User: How can a nanobody grip a surface where greasy side chains lie among polar and charged ones? The target is a bacterial plasmid stabilization protein.

Target sequence: MYQITITASAQKKLSKLPANVQERISAKIDTLAIDPRPPGCKKLTGRPGYRIRIGDYRVIYLIEDGKLTVLIVDVGDRKNIYE

Starting nanobody: EVQLVESGGGLVQPGGSLRLSCAASGRTFSTRTMAWYRQAPGKGRELVAGISGGGRTDYADSVKGRFTISRDNAKNTLYLQMNSLRPEDTAVYYCAASLFANILPSFLTEGLYAYWGQGTLVTVSS

This is the structural model for those sequences.
């Protein structure tokens, strides 16, 4: 199982989203502990990391397989996230 | 909706023990990261102890070895066993439930705890 961590900035962005969106995004983030490369994830081009989608929202994260960790670095509406 | 109700606070002498309980109602309790926070008079709220959905625990340095967090998923109840109490432990203790199952409390900011109890007062005094 991967350990999930979240940057302070990503937590702040998540906390500002509507409550139902926060629940959907948090549930999806939790699944990364079991499988950090789920169906529908994409490896980013031009920056390190991966992206998953939840409706109109995106989560940007890094995977460190050697340490079994996932770091959530950004969360937001697709208009506010540059992949 | 999740409601959290703390109990077990009271007045105790230094060196004494108390067991706090947090009864949860509503949504499934057993999968959420849960925490105890405390707020001393005139101070900010601080993490005391937490437990993830998978059962991993985390403690503030000031309470390690003295406090034990546990959960009983059958009763939807979170516990804090507090031993060797000191006057510095005097605070209102809050139960909190996060949005996450698999993130330890020490990695979460206070703002990602979606549900909070009303608090129970613990006073440690001679």
């Amino acid at each position: 199982m991967y350990q999930i961590t979240i940057t302070a900035s990503a937590q702040k962005k998540l906390s500002k989203l509507p409550a139902n969106v926060q629940e959907r995004i948090s549930a999806k983030i939790d699944t990364l502990a079991i499988d950090p490369r789920p169906p529908g994830c994409k490896k980013l081009t031009g920056r390190p990391g991966y992206r998953i989608r939840i409706g109109d929202y995106r989560v940007i994260y890094l995977i460190e397989d050697g340490k079994l960790t996932v770091l959530i670095v950004d969360v937001g509406d697709r208009k506010n996230i540059y992949e | 909706e999740v409601q959290l109700v703390e109990s077990g606070g009271g007045l105790v002498q230094p060196g004494g023990s108390l067991r706090l309980s947090c009864a949860a109602s509503g949504r499934t309790f057993s999968t959420r990261t849960m925490a105890w926070y405390r707020q001393a008079p005139g101070k900010g709220r601080e993490l005391v102890a937490g437990i993830s959905g998978g059962g991993r625990t985390d403690y503030a340095d000031s309470v390690k070895g003295r406090f034990t967090i546990s959960r009983d998923n059958a009763k939807n109840t979170l516990y804090l066993q507090m031993n060797s109490l000191r006057p510095e432990d005097t605070a209102v203790y809050y139960c909190a439930a996060s949005l996450f199952a698999n993130i330890l409390p020490s990695f979460l900011t206070e703002g990602l705890y979606a549900y909070w109890g009303q608090g129970t007062l613990v006073t440690v005094s001679s």

Advisor: It has to cover the hydrophobic groups while giving buried polar ones hydrogen-bond partners in place of water. Here the binder's CDR3 loop lies across target helices and a strand. Numbering is sequential along each chain, not by an antibody scheme. All structures, and all gains, losses and neutral effects, are computed estimates rather than measurements.

User: Binder Ile103 rests against Ile4 and Ile6 on the target's strand. Good or bad for binding: I103S?

Advisor: Bad, by prediction. Serine only grazes target Ile4 and Asp30, and binder Asn102 loses its hydrogen bond to the Asp30 backbone. A small polar group probably cannot cover this hydrophobic patch.

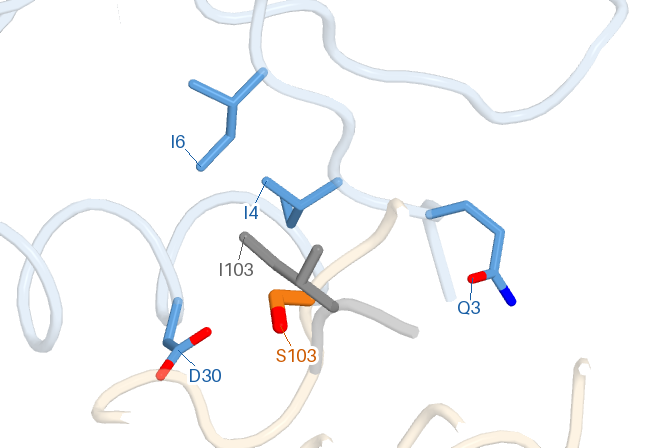
I103S near target Ile4, Ile6 and Asp30, with the old side chain gray, the new one orange and target residues blue. In every panel, a dashed line is a polar contact in that particular model; the text follows the consensus of the predictions, so the two can differ.

User: Binder Leu112 touches Gln11, Leu14 and Ser15 on a target helix. How would an L112N mutant fare?

Advisor: Likely worse than the working design, which is still the starting sequence. Asparagine keeps only Gln11, and binder Phe100 loses target Ile6. Giving up nonpolar contact with Leu14 is a plausible cost.

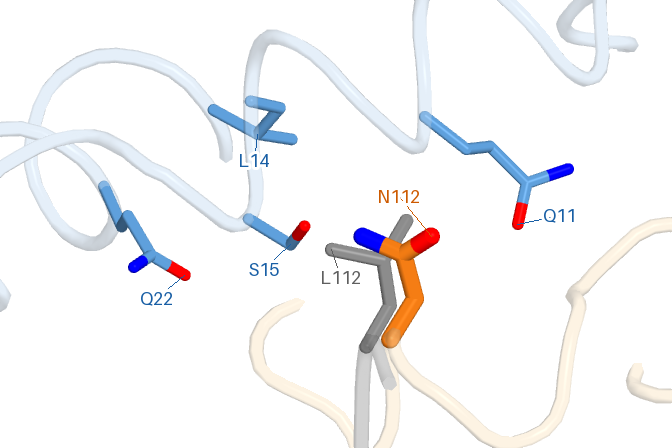
L112N beside target Gln11, Leu14 and Ser15.

User: Binder Asn102 touches target Ala33 and hydrogen-bonds to Asp30 through both backbone and side chain. Would N102F help or hurt?

Advisor: It is predicted to help, and joins the working design. The side-chain hydrogen bond goes, the backbone one stays, and the ring lies against target Met1, Asp30 and Ala33. Broader packing apparently outweighs the lost bond.

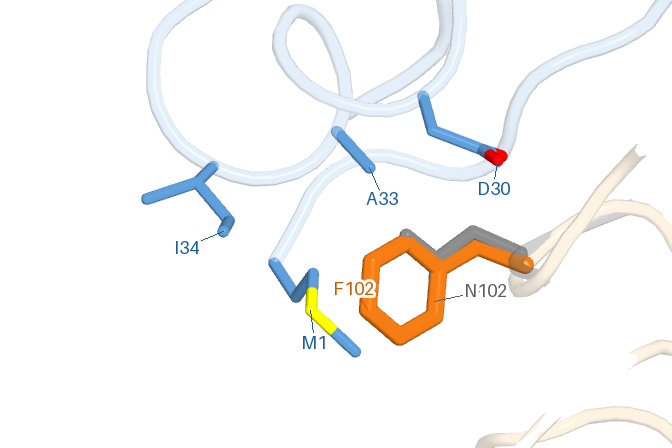
N102F with target Met1, Asp30 and Ala33.

User: Binder Thr109 nestles against target Gln11, hydrogen-bonding through backbone and side chain. Is binding diminished in the T109D mutant?

Advisor: Yes, greatly, in the model. Aspartate still hydrogen-bonds to Gln11, but loses the backbone bond and packing. The binder shifts, and its Ile103 leaves target Ile4 and Ile6. Threonine may hold the loop in register.

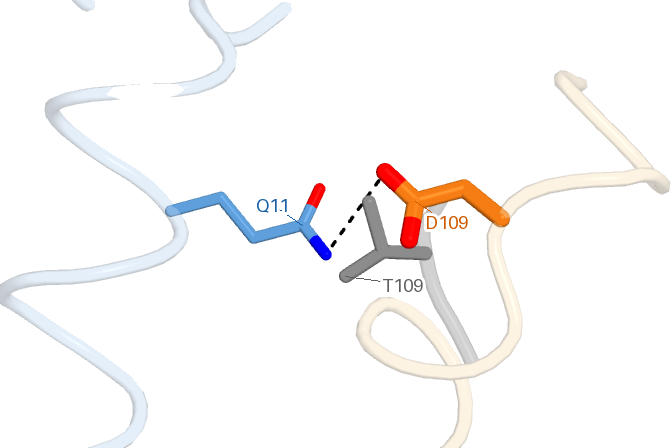
T109D next to target Gln11.

User: Binder Ala114 has no consistent target contact. Does A114N make this a weaker binder?

Advisor: Stronger, in fact, by prediction, so the working design now carries N102F and A114N. The longer, polar side chain hydrogen-bonds to target Gln22. That seems to compensate for binder Leu99 losing its backbone bond to target Ser26, and binder Phe100 its packing against target Asp30.

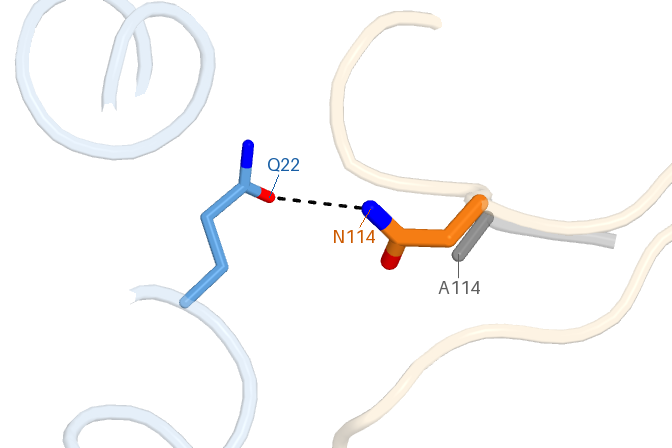
A114N with target Gln22.

User: Binder Thr109 still holds target Gln11 as before. Does T109D do anything to binding in this new background?

Advisor: Yes, it is expected to weaken it. The binder again repositions and loses the backbone bond to Gln11. Aspartate now touches target Ser15, and binder Arg32 forms a salt bridge with target Asp30, but binder Ala101 loses its backbone bond there. The new contacts apparently cannot replace the arrangement threonine supports.

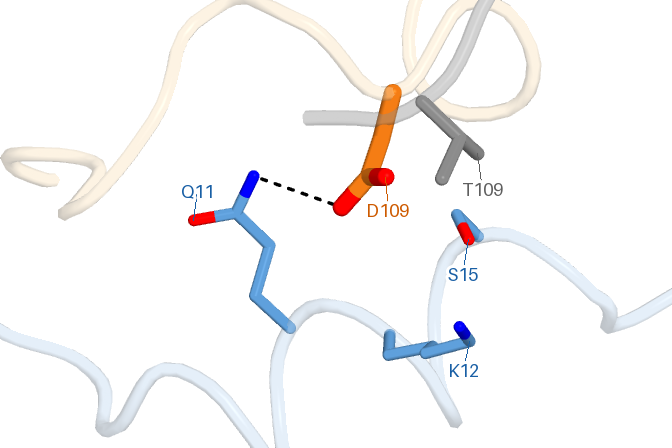
T109D near target Gln11, Lys12 and Ser15, with the old binder laid onto the new pose.

User: Binder Arg56, in CDR2, hydrogen-bonds to target Gln3. Is R56S good or bad?

Advisor: Neither, as computed, and arginine stays. Serine makes no lasting target contact, suggesting that this bond adds little, perhaps because water can replace it.

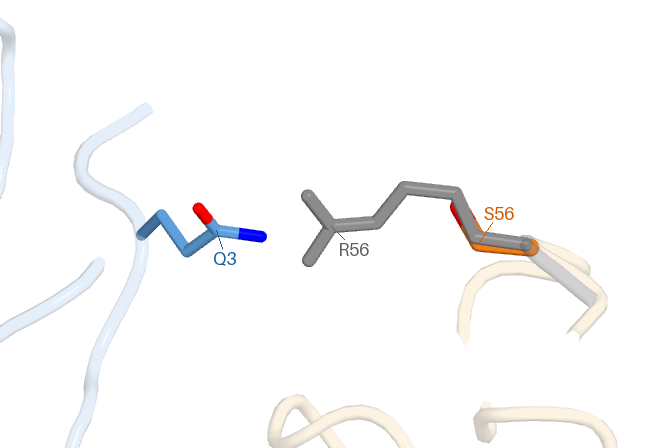
R56S with target Gln3.

User: Binder Gly111 just brushes target Ser15. Were the binder to carry G111S, how would it fare?

Advisor: Likely on par with the working design, which keeps glycine. Serine only skims target Gln11 and Ser15, probably burying too little surface to matter.

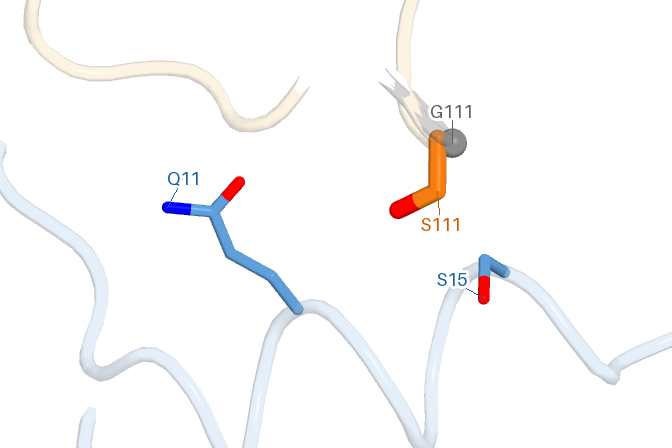
G111S beside target Gln11 and Ser15.

User: Binder Phe102 covers target Met1, Asp30 and Ala33. Would F102K help or hurt?

Advisor: Hurt badly, the prediction says. Lysine keeps the backbone bond and packing at Asp30 and still touches Ala33, but loses Met1 and forms no salt bridge. As with asparagine, a polar side chain seems to suit this surface less than a broad hydrophobic ring.

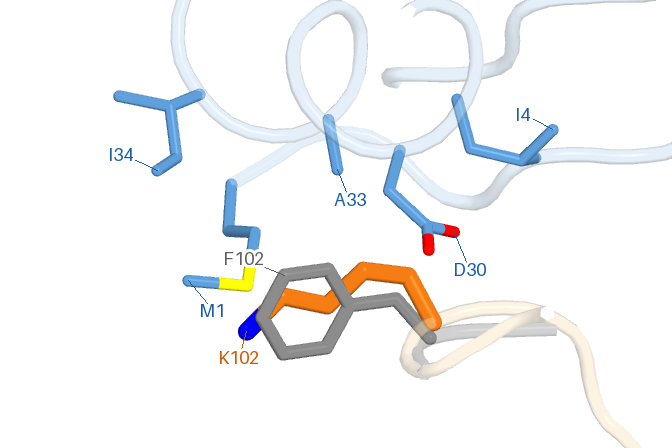
F102K with target Met1, Asp30 and Ala33.

User: Binder Phe100 sits among target Ile6, Leu14, Ser26 and Ile29. Is binding diminished with F100L?

Advisor: No, predicted binding is about the same, and phenylalanine stays. Leucine retains only Ser26 and Ile29, while binder Arg27 gains a salt bridge to target Glu23. Partly filling the pocket may suffice alongside that gain.

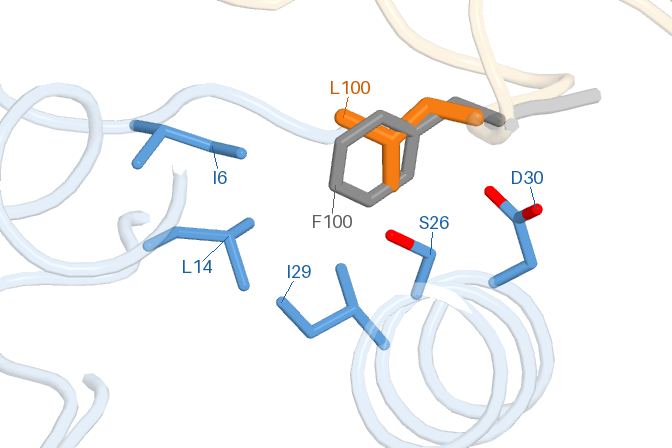
F100L among target Ile6, Leu14, Ser26 and Ile29.

User: Binder Leu108 hardly reaches target Gln11. Does L108S make the binder weaker?

Advisor: Yes, weaker in the model. Serine's contact is just as faint, but despite gains along the target's strand, binder Phe100, Phe107 and Leu112 lose target Ile6, Gln3 and Ser15, respectively. Leucine may support the loop's shape.

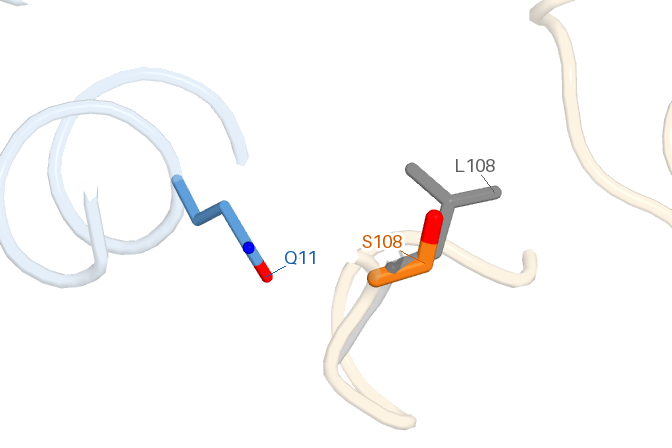
L108S near target Gln11.

User: Back at binder Phe100, which spans target Ile6, Leu14, Ser26 and Ile29, does F100I do anything at all?

Advisor: Yes, it sharply weakens predicted binding. Isoleucine keeps only Ser26, and binder Phe102 loses target Met1, although the salt bridge from binder Arg27 appears again. Since leucine is tolerated, shape is the likely problem: isoleucine branches next to the backbone and misses Ile29.

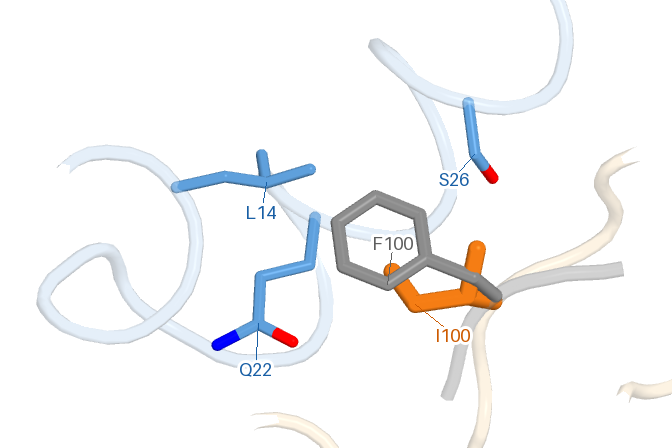
F100I near target Leu14, Gln22 and Ser26, with the old binder laid onto the new pose.

User: Binder Leu104 lightly touches target Gln3. Good or bad: L104V?

Advisor: Bad, as modelled. Valine presses against Gln3 and gains a backbone-to-backbone hydrogen bond with target Ile4, yet binder Phe100 loses target Ile6 and binder Phe107 loses Gln3. A closer fit here may disturb the neighboring rings.

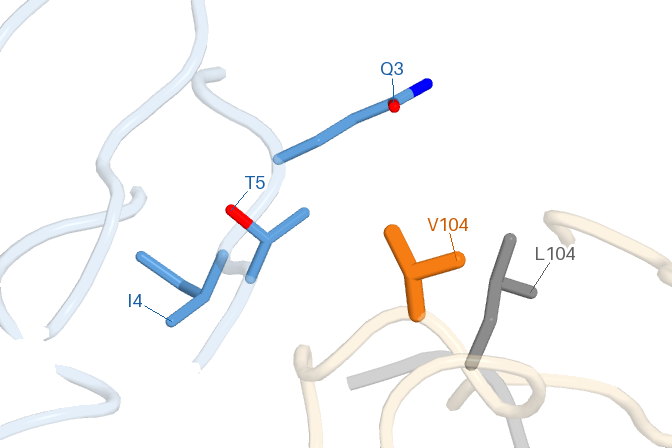
L104V along target Gln3, Ile4 and Thr5.

User: Binder Leu112 still meets target Gln11, Leu14 and Ser15. How would L112Y fare?

Advisor: Likely far worse than the working design. Tyrosine touches the same residues, while binder Phe100 loses target Ile6. Contacts alone hardly explain so large a drop, but with asparagine also disfavored, the site seems to need leucine's size as well as its hydrophobicity.

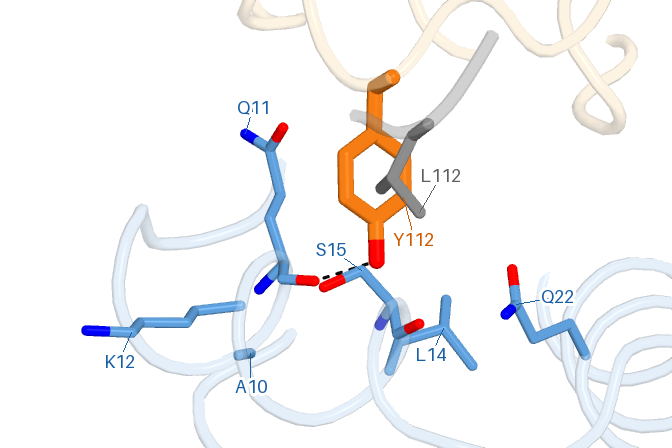
L112Y against target Gln11, Leu14 and Ser15.

User: Given binder Leu108's glancing contact with target Gln11, would L108V help or hurt?

Advisor: It is predicted to hurt considerably. Valine grazes Gln11 too, so the contacts offer no explanation. Both serine and valine may be too short to brace the loop.

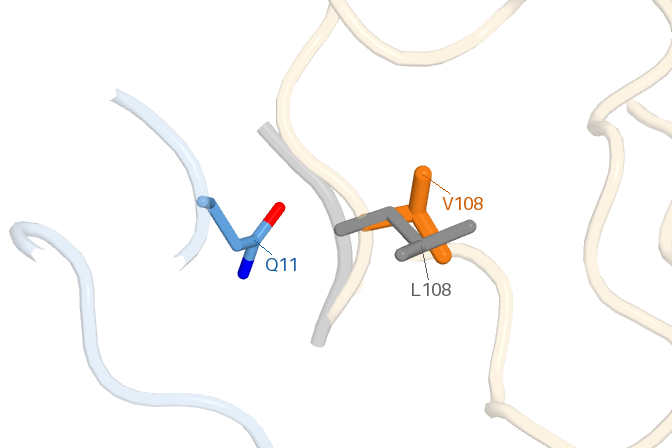
L108V near target Gln11.

User: Binder Tyr115 has no stable contact with the target. Is binding diminished in the Y115N mutant?

Advisor: No, it is computed to be roughly unchanged, and tyrosine stays. Asparagine finds no steady partner either. Binder Phe100 regains target Asp30 while binder Asn114 loses its bond to target Gln22, changes that may offset each other.

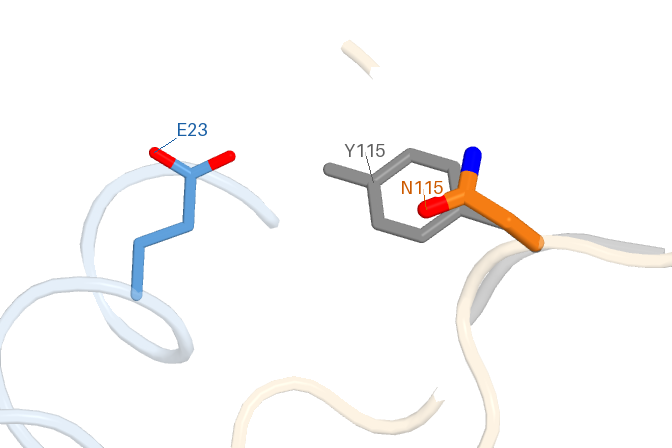
Y115N with target Glu23.

User: Which design comes out best, and what does this target want?

Advisor: The best carries N102F and A114N. It is predicted to bind better than the start, with moderate confidence in the modelled interface.

Final sequence: EVQLVESGGGLVQPGGSLRLSCAASGRTFSTRTMAWYRQAPGKGRELVAGISGGGRTDYADSVKGRFTISRDNAKNTLYLQMNSLRPEDTAVYYCAASLFAFILPSFLTEGLYNYWGQGTLVTVSS

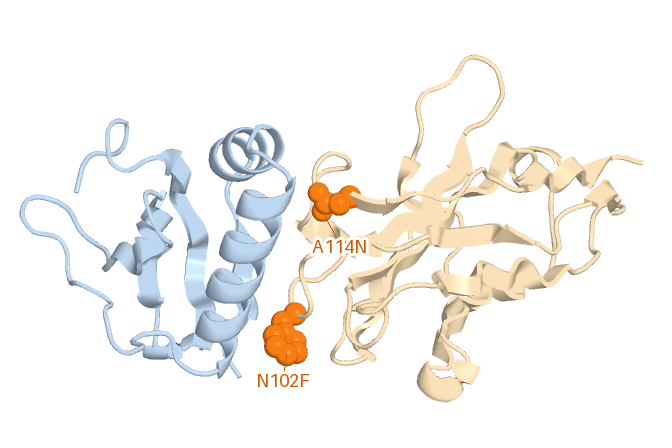
The whole final complex, with the target pale blue, the binder pale orange and the side chains changed by N102F and A114N as orange spheres.

The predictions favor a CDR3 with well-fitted hydrophobic side chains: phenylalanine or leucine at binder position 100 reaching target Ile29, Phe102 over target Met1 and Ala33, Ile103 on target Ile4 and Ile6, and Leu112 against target Leu14. Binder Leu99 and Phe107 add packing, though no substitution tests them.

Around that core, they favor hydrogen bonds from uncharged binder groups: Thr109 to target Gln11, Asn114 to target Gln22, and the loop's backbone to target Asp30. Binder positions 56, 111 and 115 tolerate the substitutions tried.

They disfavor serine at 103, lysine at 102, aspartate at 109, isoleucine at 100, valine at 104, and asparagine or tyrosine at 112. They also argue against shortening binder Leu108, even though it scarcely meets the target.